Engineer: The site on this DUF7352 domain-containing protein from Rhodococcus ruber mixes positively charged arginines with hydrophobic and small polar side chains. How does a nanobody accommodate all of them?

The target sequence: MTRRVLRCTIAIDDYNTVTLPDDAKIVHTAPCRIQPNERIDIWYETSSPTQRLWTRIHVEGTGHPIAESTTHIGTVVCPNGLVWHLYLDNDPEESR

The starting nanobody: EVQLVESGGGLVQAGGSLRLSCVASGITIGDHFLAWYRQPPGNERDWVATILDGDTDYADSVKGRFTVSRDNAKNTLYLQMNSLEPEDTATYYCWDNNYDIWGQGTLVTVSS

Predicted structure:
Amino acid sequence: MTRRVLRCTIAIDDYNTVTLPDDAKIVHTAPCRIQPNERIDIWYETSSPTQRLWTRIHVEGTGHPIAESTTHIGTVVCPNGLVWHLYLDNDPEESR
Amino acid sequence: EVQLVESGGGLVQAGGSLRLSCVASGITIGDHFLAWYRQPPGNERDWVATILDGDTDYADSVKGRFTVSRDNAKNTLYLQMNSLEPEDTATYYCWDNNYDIWGQGTLVTVSS
Repeated sequence: MTRRVLRCTIAIDDYNTVTLPDDAKIVHTAPCRIQPNERIDIWYETSSPTQRLWTRIHVEGTGHPIAESTTHIGTVVCPNGLVWHLYLDNDPEESR
Repeated sequence: EVQLVESGGGLVQAGGSLRLSCVASGITIGDHFLAWYRQPPGNERDWVATILDGDTDYADSVKGRFTVSRDNAKNTLYLQMNSLEPEDTATYYCWDNNYDIWGQGTLVTVSS
């Protein structure tokens, strides 16, 4: 299978659920290209882009508690000056 | 191969309506972050509308006149354009954020 980098976009919101391939490896995060104060772009490597799991991504301000069983995947500084820290749940669910 | 192909452009009188289509092949666009852009003659490509998981957003210049939607069964993104003005004249492009790919564009000309 050919390995490639793909992108998904999430809202800056209390709760984010996306589908990611089960072999996804997050390689970069940045403010969204179109709506950089409202959304975050996430890049990931995968060779199996169609086999997806439901994945929760937590978006936390500096000083906020971090949920257990999560892994830091990036920190973004938005043009409005706000800073968001992204954490991926370690136990994703199977997508249908 | 992966492609986006726009259609539905043409010549229309001011006040008229058009519906643009963007058909995807080689990928399934159902949950992708999708957008319409337009490039007026001699100008840069400007953002028009986005759709992600049923959430839509529009540039101020088209709010209330344009509606973006998609039909997952047909793997197609739409732009319904109503109350067209001469300033809407442009080549319209669809864009898939997830693959970072563009269509070849469809020309819309609005005459006064």

Analyst: Every structure and outcome here is computed, not measured, and numbering runs sequentially along each chain. Initially, the binder's CDR3 lies along a target strand at Arg7, while its Phe33, Trp47, Thr50 and Trp95 gather around Ile34 in a target loop.

Engineer: Would T28S with D57S disrupt binding to the target?

Analyst: No, the pair is predicted to enhance it greatly, and both enter the working design. The binder's position 28, in CDR1, has no stable contact either way. In CDR2, Asp57 hydrogen-bonds to target Gln35, whereas serine only grazes it, and the binder's Asn97 loses its hydrogen bond to target Thr9. These contacts don't explain the gain, and neither mutation can be credited alone.

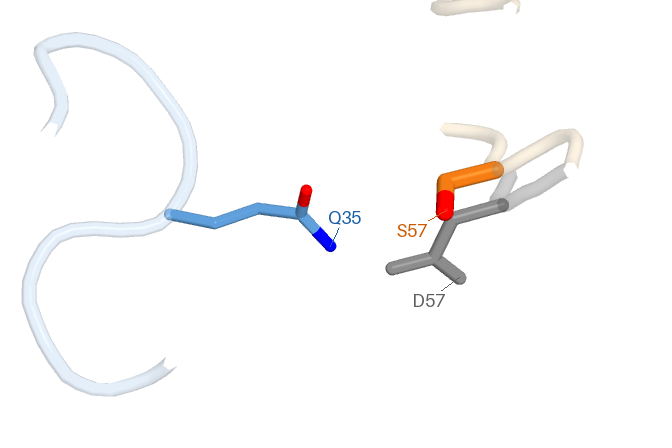
D57S beside target Gln35, with the old side chain gray, the new one orange and target residues blue. Each close-up shows one of several predicted models, with close polar atoms joined by dashes; only those that persist from model to model count as bonds in the text.

Engineer: Is the L52F candidate expected to keep, gain or lose binding?

Analyst: Likely to lose it, by a wide margin. Leu52 in the binder's CDR2 just brushes target Thr9 and Arg39, and phenylalanine presses against both. More contact need not mean a better fit, and the rigid ring may be too bulky here.

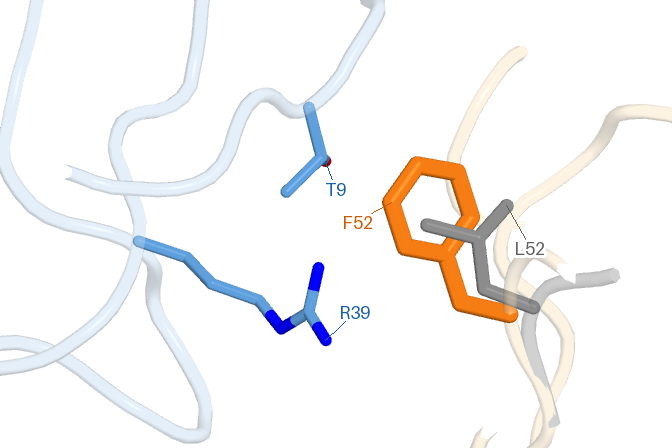
L52F with target Thr9 and Arg39.

Engineer: Should F33H with S57R go into the affinity-maturation round?

Analyst: No, the pair is predicted to undermine binding. The binder's Phe33, in CDR1, rests against target Thr9, Cys32 and Ile34. Histidine keeps Ile34 and hydrogen-bonds to Thr9 but gives up Cys32. Arg57 forms a salt bridge with target Glu38, and the binder's Asp55 gains one with target Arg39. The new polar contacts may not repay the lost hydrophobic cover, though either mutation could be responsible.

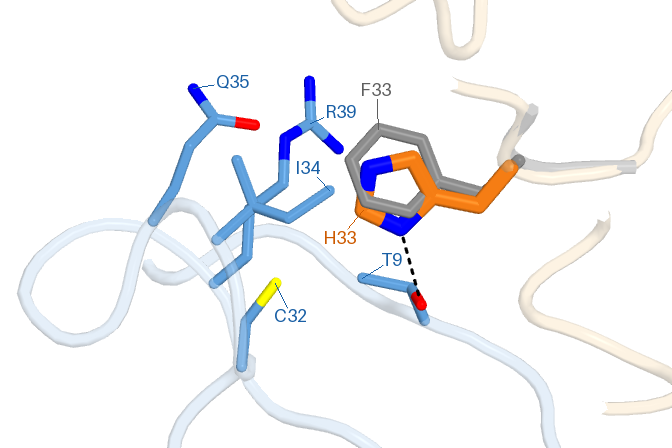
F33H with target Thr9, Cys32, Ile34, Gln35 and Arg39.

Engineer: Does D100E disrupt the binder's association with the target?

Analyst: Yes, severely, in the prediction. Asp100 in the binder's CDR3 forms salt bridges with target Arg7 and Arg33. Glutamate keeps Arg7, loses Arg33 and hydrogen-bonds to target Trp43, while the binder's Trp95 comes away from target Ile34. The charge is unchanged, so the extra methylene probably upsets the local geometry.

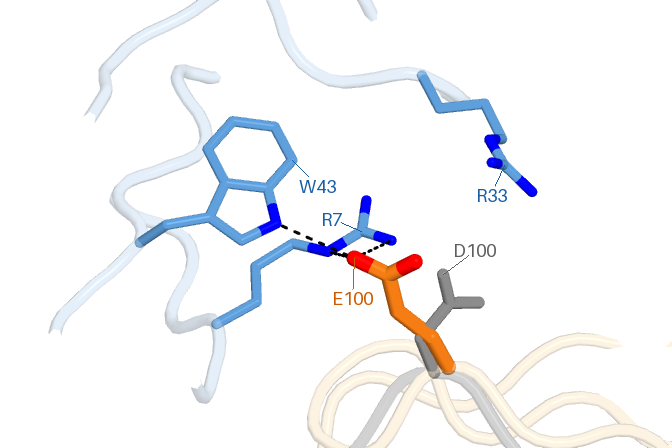
D100E with target Arg7, Arg33 and Trp43.

Engineer: Would L52W disrupt binding?

Analyst: Yes, a large loss is predicted. Leucine sits lightly by target Thr9 and Arg39, but with tryptophan the binder has no reliable placement, so its contacts can't be read. Together with phenylalanine, this suggests that aromatic bulk doesn't suit the position.

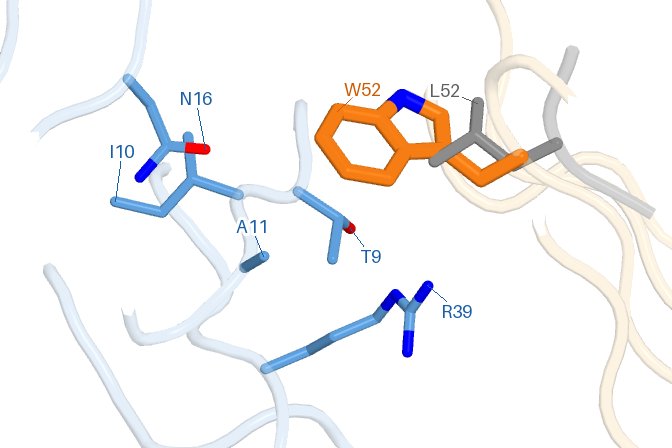
L52W with target Thr9, Ile10, Ala11, Asn16 and Arg39.

Engineer: Should I expect D100Q to keep, gain or lose binding?

Analyst: Expect a heavy loss. Glutamine lacks the charge that pairs the binder's Asp100 with target Arg7 and Arg33, and the modelled complex becomes uncertain. It also shares glutamate's extra length, so both charge and reach may matter.

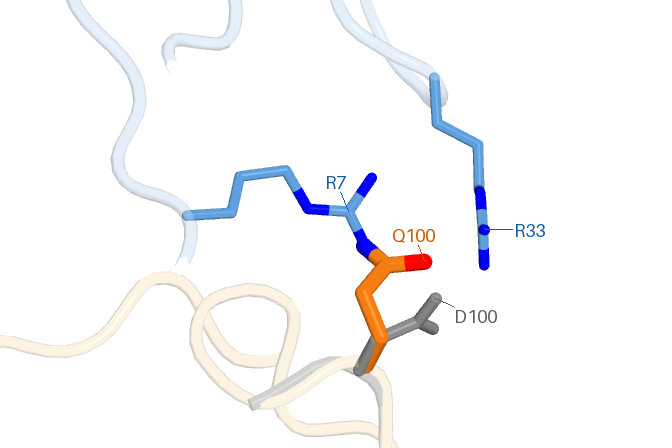
D100Q laid onto the earlier design's pose, with target Arg7 and Arg33.

Engineer: Does D31P belong in affinity maturation?

Analyst: It's optional, as predicted binding is about the same, and the working design keeps aspartate. The binder's Asp31, in CDR1, hydrogen-bonds to target Thr19 in the starting design but has no consistent partner now. Proline only skims target Gln51, so little appears to be lost or gained.

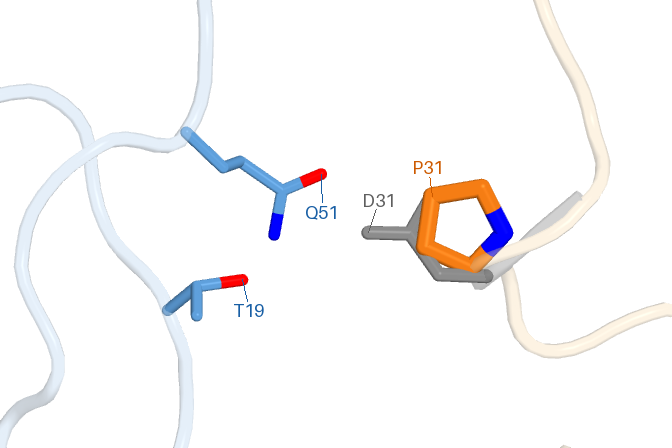
D31P with target Thr19 and Gln51.

Engineer: Does T50L disrupt association?

Analyst: No, it is predicted to promote association, and it joins the working design. Thr50 in the binder's CDR2 touches target Ile34, and leucine extends that contact to Gln35. A longer, nonpolar side chain plausibly covers this loop better. Elsewhere, the binder's Asp55 gains a salt bridge with target Arg39, and its Asn97 regains the hydrogen bond to target Thr9.

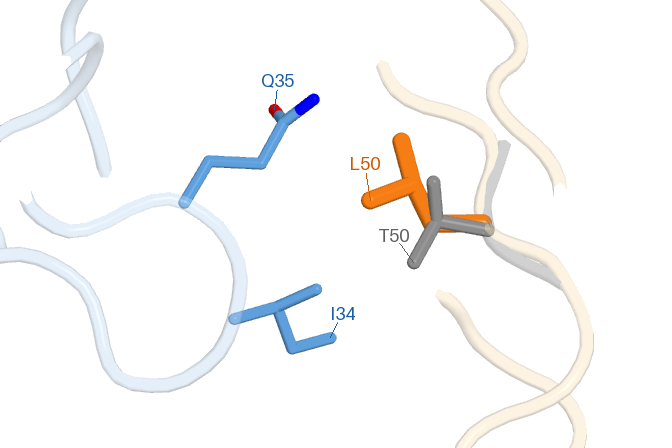
T50L with target Ile34 and Gln35.

Engineer: Would A35Y with D100F disrupt binding?

Analyst: Yes, predicted binding falls sharply. The binder's Ala35, in CDR1, is just within reach of target Ile34, and its Asp100 now pairs with target Arg7. With both aromatics in place, no dependable arrangement emerges. Tyrosine might crowd the loop, and phenylalanine cannot form a salt bridge, but their effects can't be separated.

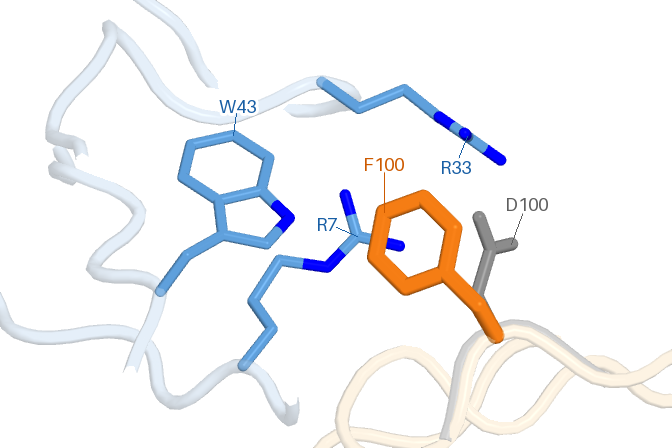
D100F laid onto the earlier design's pose, with target Arg7, Arg33 and Trp43.

Engineer: Is D31Q likely to keep, gain or lose binding?

Analyst: Likely to keep it, with no reason to change the working design. The binder's Asp31 makes only glancing contact with target Thr19, and glutamine finds no lasting partner. As with proline, removing the charge seems to cost little at this edge of the interface.

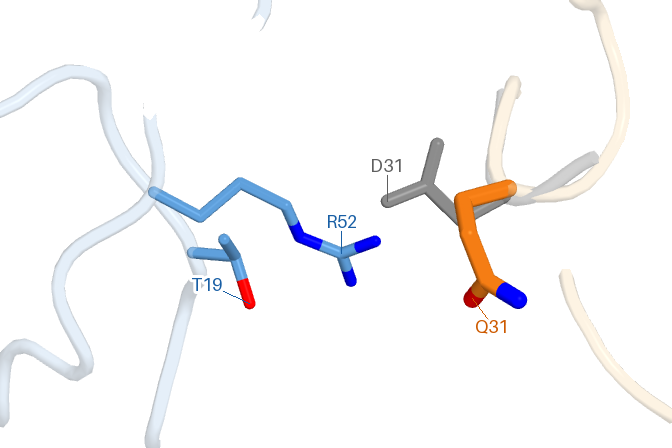
D31Q with target Thr19 and Arg52.

Engineer: Should L50F go forward for maturation?

Analyst: That's optional, since computed binding hardly moves, and leucine stays. Phenylalanine covers the same target residues, Ile34 and Gln35. The binder's Asp100 lies closer against target Arg7, while its Ser57 loses a hydrogen bond that it makes to Gln35 in the working design. Position 50 apparently accepts either hydrophobic shape.

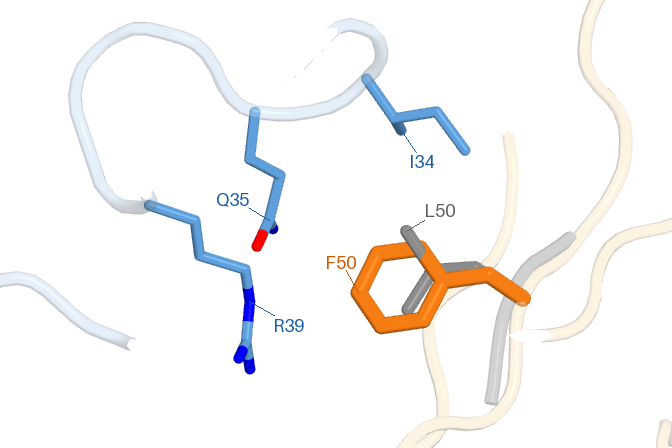
L50F with target Ile34, Gln35 and Arg39.

Engineer: Do L50N and N97R together disrupt association?

Analyst: Yes, strongly, by prediction. The binder's Leu50 covers target Ile34 and Gln35. Its Asn97, in CDR3, lies against target Arg7 and hydrogen-bonds to it and to Thr9, with backbone involved at Arg7. The candidate's position on the target is unresolved. Asparagine makes a hydrophobic contact polar, and arginine brings positive charge near Arg7, so either could be at fault.

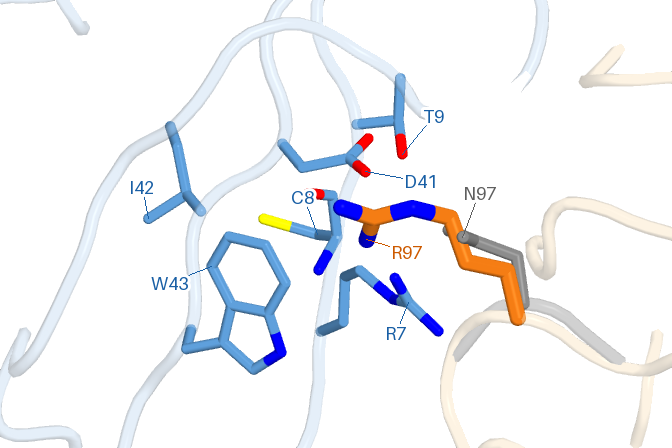
N97R laid onto the earlier design's pose, with target Arg7, Cys8, Thr9, Asp41, Ile42 and Trp43.

Engineer: Would N97S on its own disrupt binding?

Analyst: Yes, the predicted loss is large, and no trustworthy binding geometry remains. Serine is polar too, but it is shorter and lacks the amide, which can both donate and accept hydrogen bonds. The binder's Asn97 probably has the right reach and shape for target Arg7 and Thr9.

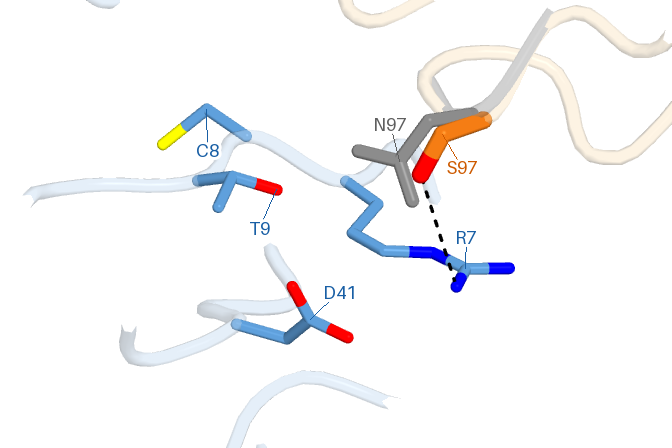
N97S with target Arg7, Cys8, Thr9 and Asp41.

Engineer: With L52M and D100S, is binding expected to hold, rise or fall?

Analyst: It is expected to fall steeply. The binder's Leu52 now sits against target Thr9 and Arg39, and methionine does likewise. Ser100 offers target Arg7 a hydrogen bond in place of the salt bridge. That weaker pairing is the likelier cause, given the other results at position 100, but methionine isn't cleared.

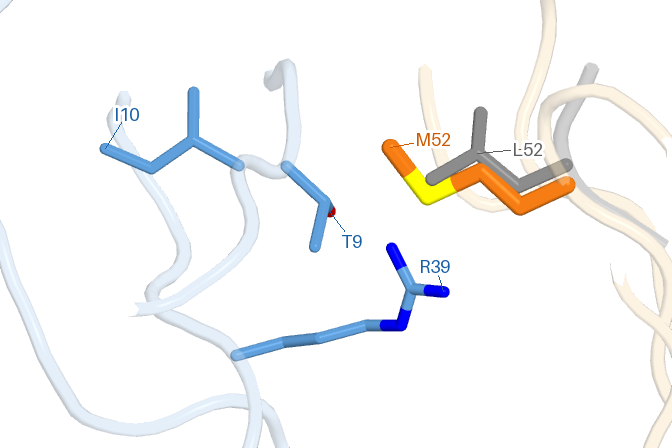
L52M with target Thr9, Ile10 and Arg39.

Engineer: Should Y99W go into the maturation round?

Analyst: Yes, it is predicted to boost binding, and the working design takes it up. Tyr99 in the binder's CDR3 leans on target Leu6, while tryptophan spreads across Arg4, Leu6 and Pro49. The broader ring probably buries more nonpolar surface. The binder's Asp31 also gains a salt bridge with target Arg52.

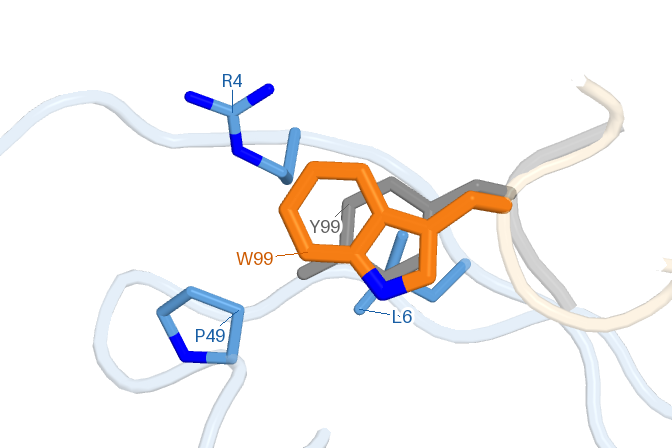
Y99W with target Arg4, Leu6 and Pro49.

Engineer: Does W99R disrupt association?

Analyst: Yes, drastically, according to the prediction, which no longer places the binder with any certainty. Tryptophan lays a flat ring over target Arg4, Leu6 and Pro49. Arginine is large too, but flexible and positive, so it may cover that patch poorly and be repelled by Arg4.

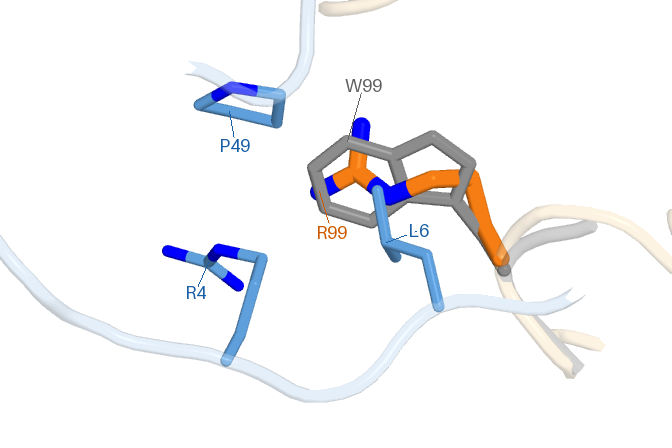
W99R laid onto the earlier design's pose, with target Arg4, Leu6 and Pro49.

Engineer: Would L50F combined with S57L disrupt binding?

Analyst: Yes, a major loss is predicted. Phe50 still covers target Ile34 and Gln35, while Leu57 replaces serine's hydrogen bond to Gln35 with nonpolar contact. The binder's Asp31, Tyr37 and Trp95 lose their contacts with target Arg52, Ile34 and Arg7, respectively.

L50F alone is neutral in an earlier background, even without that hydrogen bond. Suspicion therefore falls on the bulk of Leu57, or on two enlarged side chains crowding the same loop.

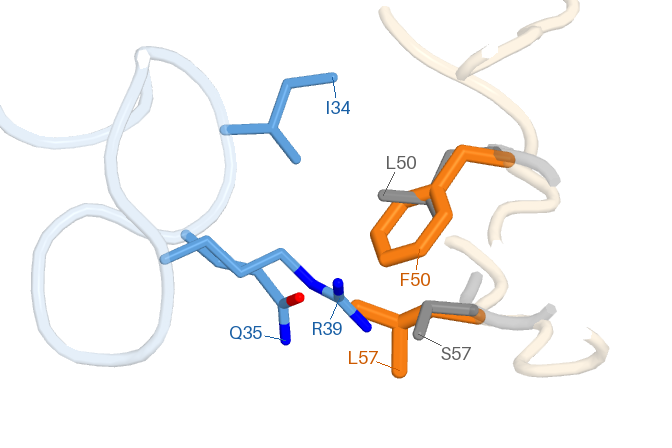
L50F and S57L with target Ile34, Gln35 and Arg39.

Engineer: Is D100M expected to keep, gain or lose binding?

Analyst: Likely to lose a great deal. Methionine removes the binder's salt bridge to target Arg7, and the modelled placement is again unreliable. A longer, neutral side chain seems a poor substitute for a short acid among these arginines.

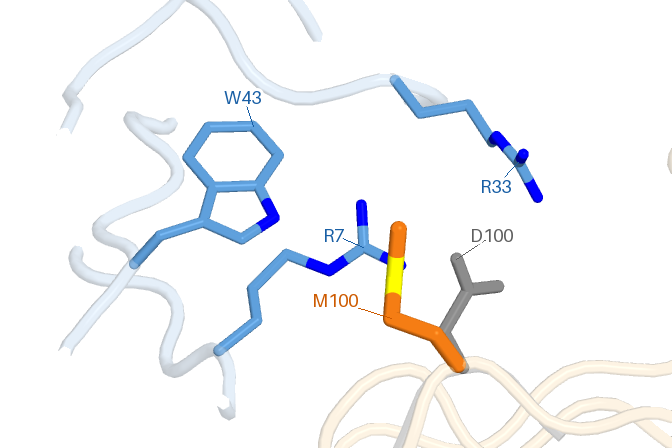
D100M laid onto the earlier design's pose, with target Arg7, Arg33 and Trp43.

Engineer: Which design comes out best overall?

Analyst: The one carrying T28S, T50L, D57S and Y99W. Its interface is modelled with confidence, and it is predicted to bind far better than the starting nanobody.

Its sequence: EVQLVESGGGLVQAGGSLRLSCVASGISIGDHFLAWYRQPPGNERDWVALILDGDTSYADSVKGRFTVSRDNAKNTLYLQMNSLEPEDTATYYCWDNNWDIWGQGTLVTVSS

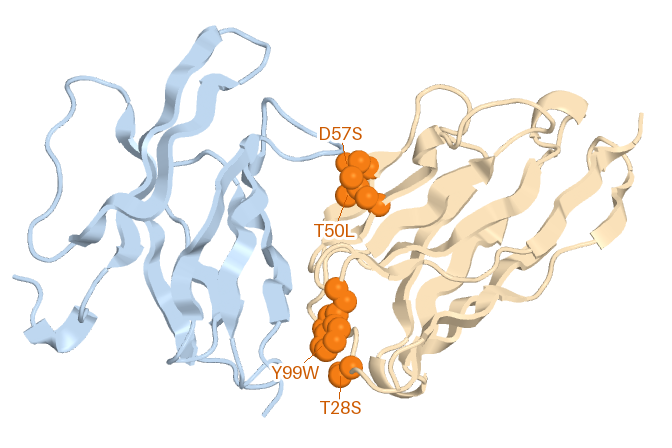
The whole final complex, with the target pale blue, the binder pale orange and side chains that differ from the start as orange spheres.

Engineer: So what does this target want from a binder?

Analyst: The predictions favor a precise polar fit at target Arg7, flanked by hydrophobic contact. The binder's Asn97 hydrogen-bonds to Arg7 and Thr9, its Asn98 pairs backbone to backbone with Arg7, and its Asp100 supplies the salt bridge. Shortening Asn97 fares badly, as does every candidate that replaces Asp100, even with glutamate.

On one flank, they favor a broad aromatic, Trp99, over target Arg4, Leu6 and Pro49. On the other, the binder's Phe33, Tyr37, Trp47, Leu50 and Trp95 surround target Ile34, with leucine or phenylalanine acceptable at position 50. A small serine at 57 suits neighboring target Gln35, though the evidence comes from paired mutations. The binder's Asp55 and Asp31 meet target Arg39 and Arg52, but position 31 looks tolerant, at least before Trp99 is present.

The predictions argue against aromatic bulk at binder position 52, arginine at 99, any longer or uncharged side chain at 100 and, less certainly, large side chains at 57.